# Side-chain choices in a minibinder for a tail fiber assembly protein

The target is a tail fiber assembly protein from Enterobacteriaceae, or possibly one domain of it. Its site combines an exposed strand, nearby aromatic side chains, lysine-bearing segments and a long helix.

Target sequence: MTKAYFSPSLNAFIPAEWKTDGTYTESKWPSDAIEATDEEASTFWKNNPPSGMALGNESGRPAWVKLPEPTKEELITTAENKRNLLISTSLQSISFIQLKLQAGRQLSEAEENKLNAVIDYIDALNAIETNTAPDIYWPELTV

Starting binder, 65 residues: SIEVDARVRFLPGGYALLRYLEYDEDEDRWIASSLAMPTEALLGEPARVDEDGGLVVRVRVRPYR

Folding the sequences together gives this model.
Amino acid sequence: MTKAYFSPSLNAFIPAEWKTDGTYTESKWPSDAIEATDEEASTFWKNNPPSGMALGNESGRPAWVKLPEPTKEELITTAENKRNLLISTSLQSISFIQLKLQAGRQLSEAEENKLNAVIDYIDALNAIETNTAPDIYWPELTV
Amino acid sequence: SIEVDARVRFLPGGYALLRYLEYDEDEDRWIASSLAMPTEALLGEPARVDEDGGLVVRVRVRPYR
Repeated sequence: MTKAYFSPSLNAFIPAEWKTDGTYTESKWPSDAIEATDEEASTFWKNNPPSGMALGNESGRPAWVKLPEPTKEELITTAENKRNLLISTSLQSISFIQLKLQAGRQLSEAEENKLNAVIDYIDALNAIETNTAPDIYWPELTV
Repeated sequence: SIEVDARVRFLPGGYALLRYLEYDEDEDRWIASSLAMPTEALLGEPARVDEDGGLVVRVRVRPYR
């Protein structure tokens, strides 16, 4: 039985159950995903990379490859994606509070504290200059 | 399933690479494990920045064995 798939475009493994358990939609499933062999999973999925190497592919199969240095553009894009994810997850954490406000309901003291903490966090995230990547101080959300 | 603290790296096309440690009792050592999922599957999960500036998300994954 297949334990994992490998996507050469992602250079990553995907557990087989994620194909059918709702983690991936059909449109999101990588079209280049291939079934990994047990040997490939044992060698590349369950092992630390050798020093100076990372998981990649050779001819579409898992392999250890040398890491290129990221470009400045790639570092900036990564920082922008990180900022966007942190904003999105913090907003999702207060989605019910936002619904209560839209409905004209009162918030508890705990809900008000969380709302204000998330707002302050997002303000700090939006103030980040991502062009200074990788030298960025990322704020922490206090609960 | 187990809950892990996964280091997140974003990939092109709206995917996220999760890297986390799993203990291998047979080899008596920690093994790095690396898995890709859609970025939207991370929405709503607890997220933080670690002391090295990395993004860490608390997620549930299936153990290898």

All structures and changes in binding described here are computed predictions, unconfirmed by measurement. Every replacement is in the binder, and each mutant is compared with its parent, the best design up to that point.

## Mutant 1

With glutamine in place of Tyr15 and phenylalanine in place of Tyr64, is this mutant predicted to improve on the parent?

No, it is a step backward. Gln15 keeps the hydrogen bond to the backbone of target Lys28 and adds one to Tyr24, but stops packing on that lysine. Binder Gly13 and Pro38 also lose touch with it. Phe64 still meets target Lys46, so the missing ring at position 15 is the likelier cause.

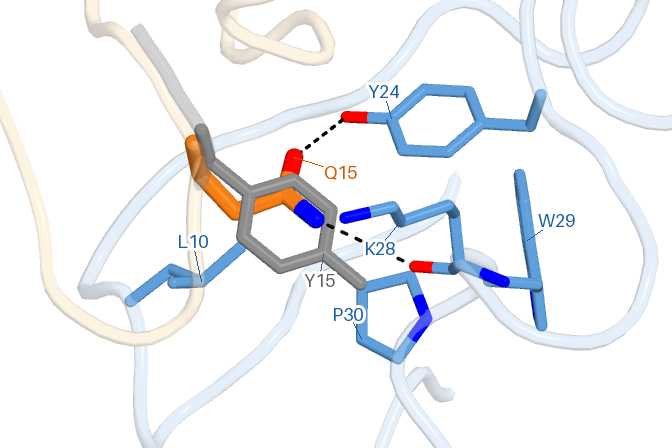
Glutamine (orange) in place of Tyr15 (gray), with target residues (blue) including Leu10, Tyr24 and Lys28. Only one of the repeated predictions is pictured each time, with dashes for its possible hydrogen bonds; a bond that most other predictions lack is treated as absent in the text.

## Mutant 2

Is predicted binding better, worse or the same with aspartate in place of Tyr15 and isoleucine in place of Leu35?

Far worse, and no reliable pose emerges. In the parent, Tyr15 lies against target Leu10, Tyr24 and Lys28, and Leu35 against target Pro15, Trp18 and Trp45. A short acid may suit the first patch poorly, or a beta-branched side chain the second.

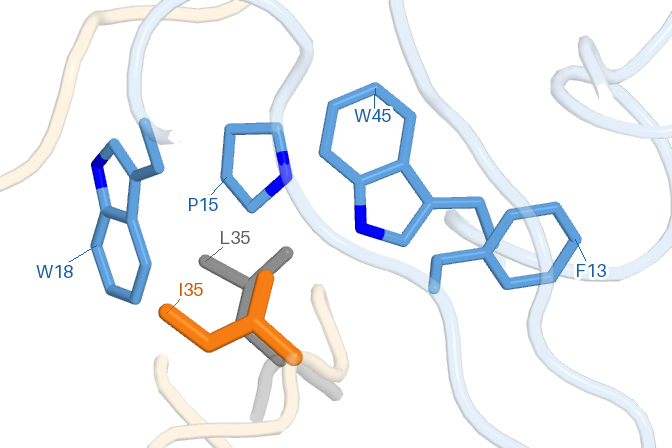
Isoleucine in place of Leu35, with target Phe13, Pro15, Trp18 and Trp45.

## Mutant 3

Suppose the binder has glutamate in place of Tyr15 and aspartate in place of Pro38. What happens to binding?

It is predicted to weaken greatly, and the binder cannot be placed with confidence. Both original rings rest on target Tyr24 and Lys28. Burying carboxylates there plausibly costs more than the nearby lysine repays.

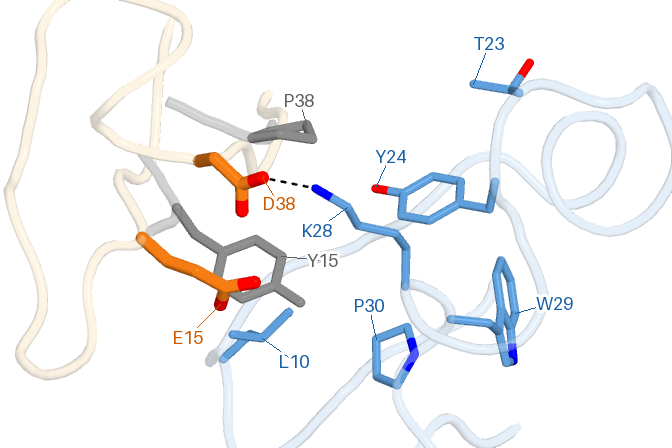
Glutamate in place of Tyr15 and aspartate in place of Pro38, with target Thr23, Tyr24 and Lys28.

## Mutant 4

Are leucine in place of Ala32 and valine in place of Ala36 harmful or helpful to the modelled complex?

Neither; the pair is roughly neutral. Both positions keep their backbone hydrogen bonds. Val36 adds packing on target Leu10, Ala12 and Ile14, while position 32 gives up packing on target Asn48. These effects may cancel, or both may be small.

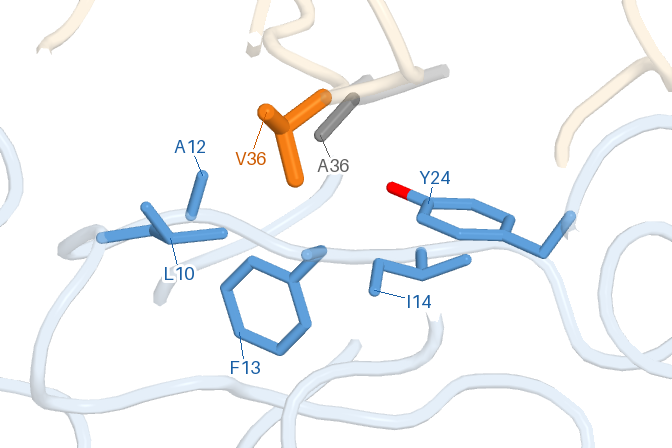
Valine in place of Ala36, with target Leu10, Ala12, Phe13 and Ile14.

## Mutant 5

Is serine in place of Glu45 predicted to be an improvement on the parent?

No, the two are roughly equal. The glutamate only grazes target Thr89, whereas the serine hydrogen-bonds to it through the backbone. Such a bond from a loop may do little more than replace one to water.

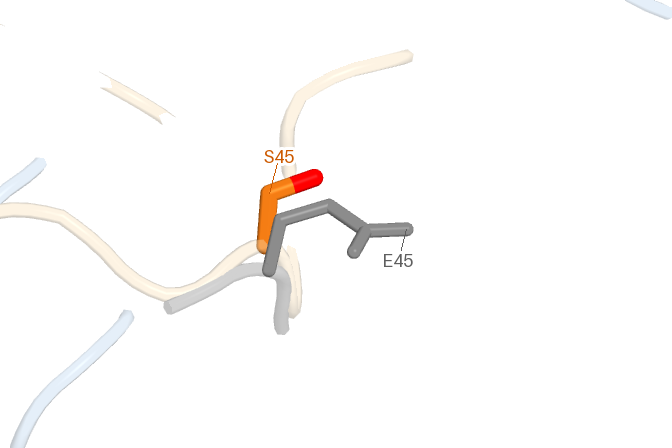
Serine in place of Glu45, with no target residue near enough to draw.

## Mutant 6

With tryptophan in place of Ala36 and glutamine in place of Gly53, is computed binding better, worse or the same?

Far worse, with no dependable bound arrangement. The parent's Ala36 pairs backbone to backbone with target Phe13, and its Gly53 backbone bonds to target Lys82. An indole could crowd the paired strands apart, although losing glycine's flexibility could also matter.

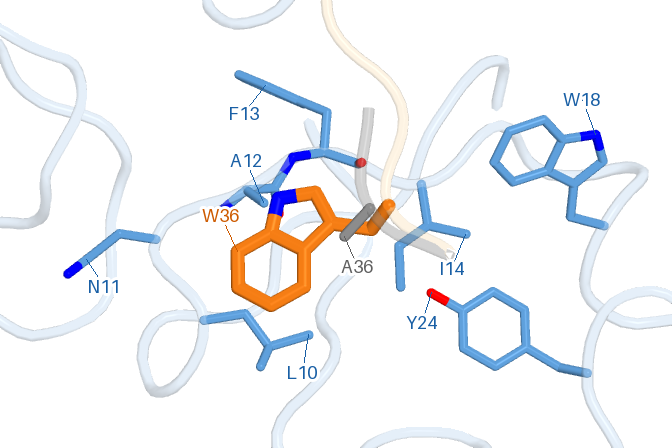
Tryptophan in place of Ala36, laid onto the parent's pose, with target Ala12, Phe13, Ile14 and Tyr24.

## Mutant 7

Suppose asparagine is introduced in place of Gly54 and proline in place of Arg62. How does binding respond?

It is expected to improve, and this mutant becomes the parent. Position 62 loses its salt bridge with target Glu17, but proline packs on target Pro15, Glu17 and Trp18, and binder Val61 now reaches that tryptophan too. Position 54 just brushes target Lys82 either way, suggesting that the gain comes from nonpolar packing around the proline.

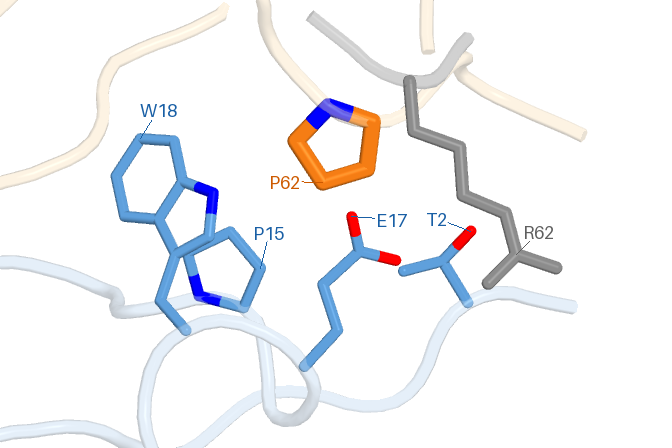
Proline in place of Arg62, with target Pro15, Glu17 and Trp18.

## Mutant 8

Do lysine in place of Ala36 and proline in place of Leu55 harm or help the predicted complex?

They harm it severely. Lys36 bonds to the backbone of target Leu10, but the strand pairing with target Phe13 disappears. On the target helix, the proline keeps Leu85 and loses Lys82 and Leu86. Either loss could be responsible, and proline, lacking an amide hydrogen, may also distort its own strand.

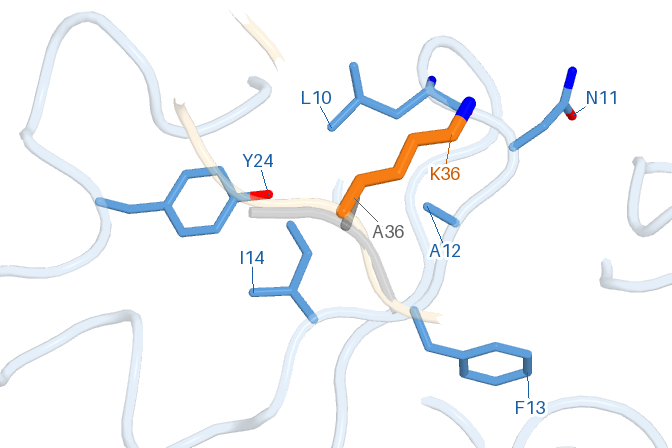
Lysine in place of Ala36, with target Leu10, Ala12, Phe13 and Tyr24.

## Mutant 9

Is a mutant with proline in place of Leu17 and glycine in place of Ala41 predicted to outdo the parent?

No, it is a large step backward, and its pose is uncertain. The original residues only skim target Ala12 and Thr23, respectively, so direct contacts explain little. A proline within a strand, or a looser loop, may undermine the binder's fold.

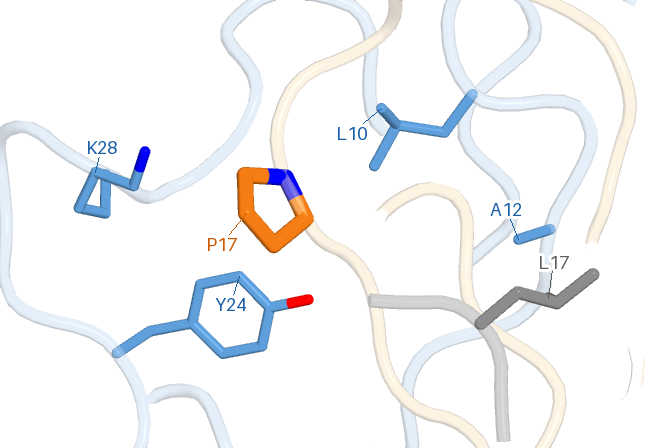
Proline in place of Leu17, laid onto the parent's pose, with target Leu10, Ala12 and Tyr24.

## Mutant 10

Is modelled binding better, worse or the same with lysine in place of Leu42 and threonine in place of Tyr64?

About the same. Position 42 lets go of target Leu85, while Thr64 still rests on target Lys46. New contacts elsewhere, including binder Tyr15 with target Pro30, may compensate, or the leucine may simply contribute little.

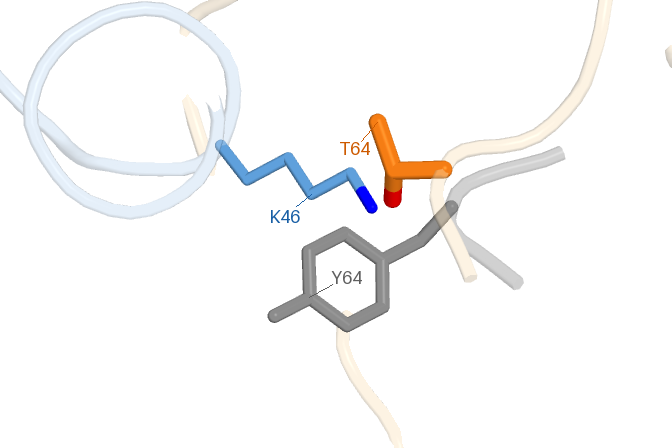
Threonine in place of Tyr64, with target Lys46.

## Mutant 11

Suppose alanine stands in place of Leu35. What happens to binding?

It is predicted to improve, and the replacement is carried forward. Alanine keeps packing on target Pro15 and Trp18 while giving up Phe13 and Trp45. Nearby, binder Ala32 gains a backbone pairing with target Asn47, and binder Ser33 a hydrogen bond to target Lys46. The smaller side chain apparently lets this strand settle more snugly.

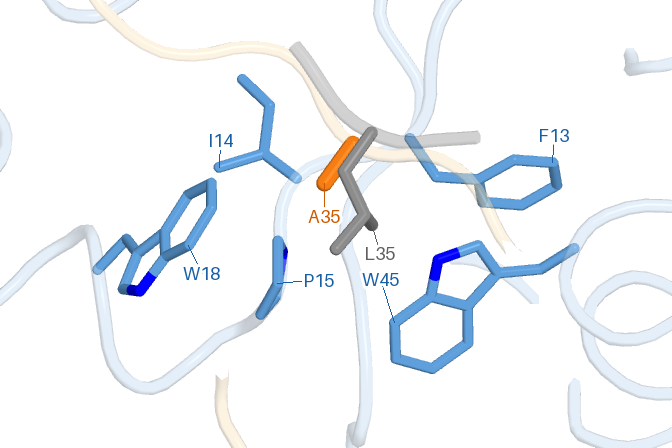
Alanine in place of Leu35, with target Phe13, Pro15, Trp18 and Trp45.

## Mutant 12

Are glutamate in place of Arg19 and proline in place of Val49 harmful or helpful to the computed complex?

Neither, as the result is roughly neutral. Position 19 loses only a glancing contact with target Pro49. The binder's valine packs on target Lys82 and Leu86, whereas the new proline scarcely reaches Leu86. That packing appears dispensable.

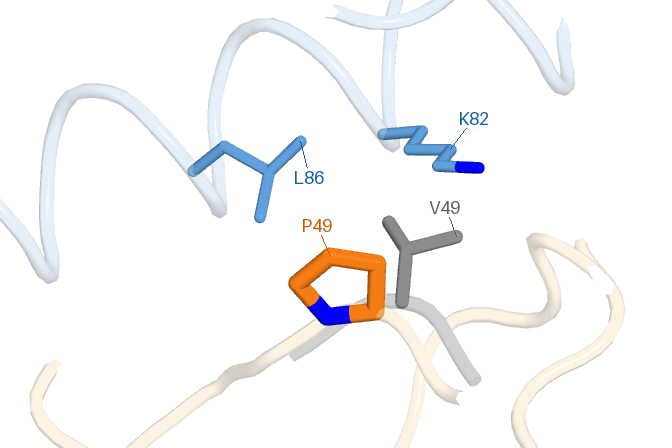
Proline in place of Val49, with target Lys82 and Leu86.

## Mutant 13

With asparagine in place of Ser33 and leucine in place of Tyr64, is an improvement predicted?

No, mutant and parent are about equal. Asn33 gives up serine's hydrogen bond and packing with target Lys46, and binder Glu22 loses its salt bridge there. Leu64 keeps packing on that lysine and adds a backbone hydrogen bond, perhaps offsetting the losses.

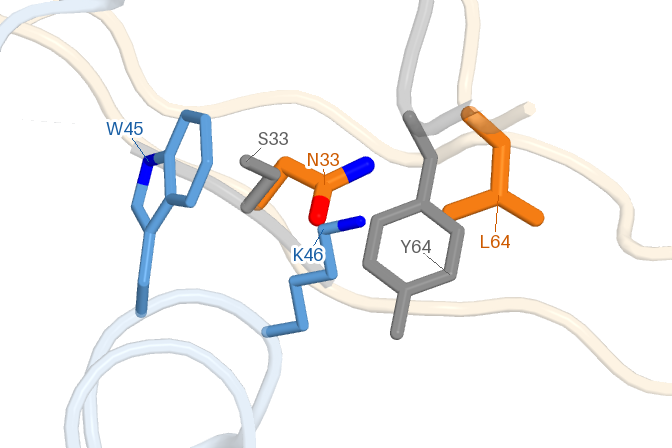
Leucine in place of Tyr64 and asparagine in place of Ser33, with target Trp45 and Lys46.

## Mutant 14

Given tryptophan in place of Tyr15 and glutamate in place of Leu43, is predicted binding better, worse or the same?

Better, making this the new parent. Trp15 forgoes tyrosine's hydrogen bond but covers target Pro30 as well as Leu10, Tyr24 and Lys28. Contacts along the target helix shift, with Glu74, Thr77 and Thr78 gaining and Lys82 and Thr89 losing. Glu43 makes no lasting contact where leucine made only faint ones, so the broader ring is the more plausible contributor.

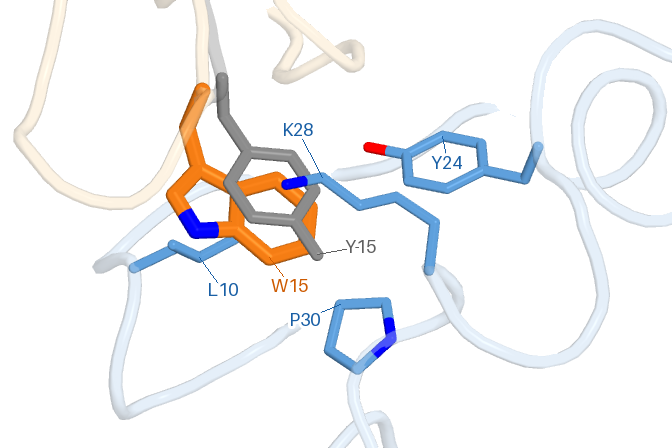
Tryptophan in place of Tyr15, with target Leu10, Tyr24, Lys28 and Pro30.

## Mutant 15

Suppose valine is put in place of Met37. What becomes of binding?

It is expected to weaken sharply. Methionine spans target Trp18 and Thr23, while valine reaches only Trp18. Binder Phe10 and Leu11 also lose contacts with the target helix. Despite some new contacts elsewhere, the long, flexible side chain seems important for seating the binder.

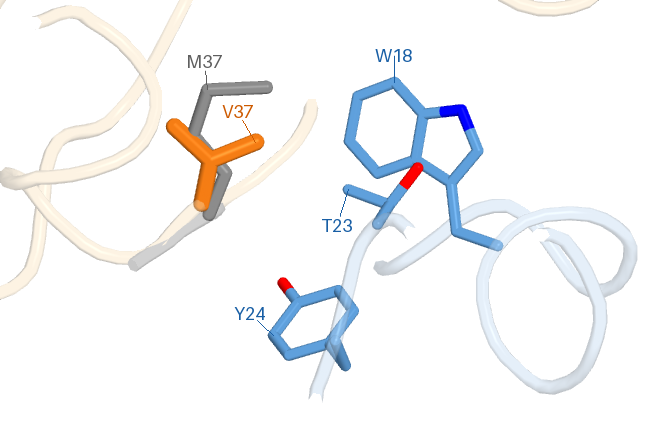
Valine in place of Met37, with target Trp18, Thr23 and Tyr24.

## Mutant 16

Are lysine in place of Gly13 and asparagine in place of Ser33 harmful or helpful to the modelled complex?

Very harmful. Position 13 loses its backbone hydrogen bond to target Lys28, while Asn33 keeps a hydrogen bond to target Trp45 but loses the one to Lys46. Since Asn33 is tolerated in mutant 13, albeit in different company, suspicion falls on Lys13, which may strain its loop or repel target Lys28.

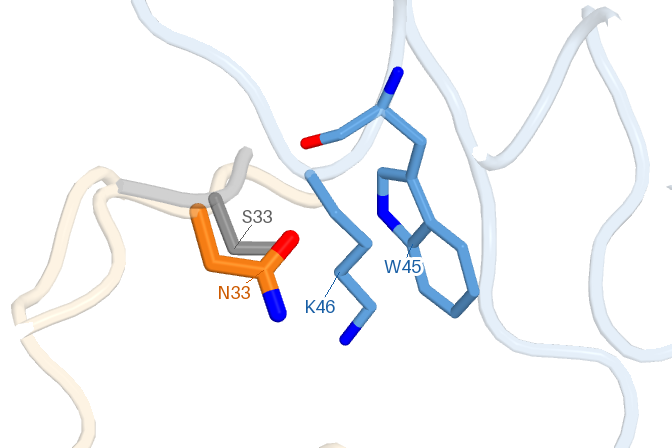
Asparagine in place of Ser33, with target Trp45 and Lys46.

## What the target asks of a binder

Mutant 14 is the best design overall, with a confidently modelled interface and predicted binding far better than the start's. It carries Trp15, Ala35, Glu43, Asn54 and Pro62.

Final sequence: SIEVDARVRFLPGGWALLRYLEYDEDEDRWIASSAAMPTEALEGEPARVDEDGNLVVRVRVPPYR

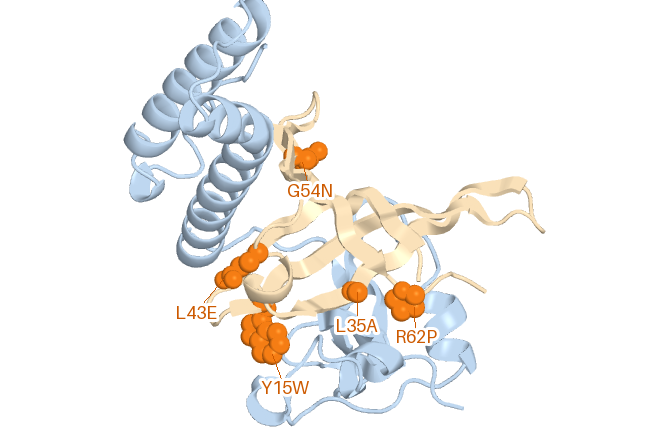
The final complex, with the target pale blue, the binder pale orange and side chains that differ from the start as orange spheres.

The predictions favor a binder strand lying close to the target, with Ala32 and Ala36 paired to the backbones of target Asn47 and Phe13. Single replacements give the clearest preferences along it: small alanine over leucine at 35, and long methionine over valine at 37.

Paired replacements suggest a broad aromatic ring at binder position 15 against target Leu10, Tyr24, Lys28 and Pro30, glycine at binder position 13, and proline at 62 against target Pro15 and Trp18. Binder Phe10, Gly53 and Leu55 engage the long helix, although their individual worth is untested. Binder positions 42, 45, 49 and 64 appear more forgiving.

The predictions disfavor mutants with acids at binder positions 15 or 38, tryptophan or lysine at 36, or proline at strand positions 17 or 55, though each was tried alongside another replacement. An added hydrogen bond alone does not ensure better predicted binding; matching each side chain to the available space seems to matter more.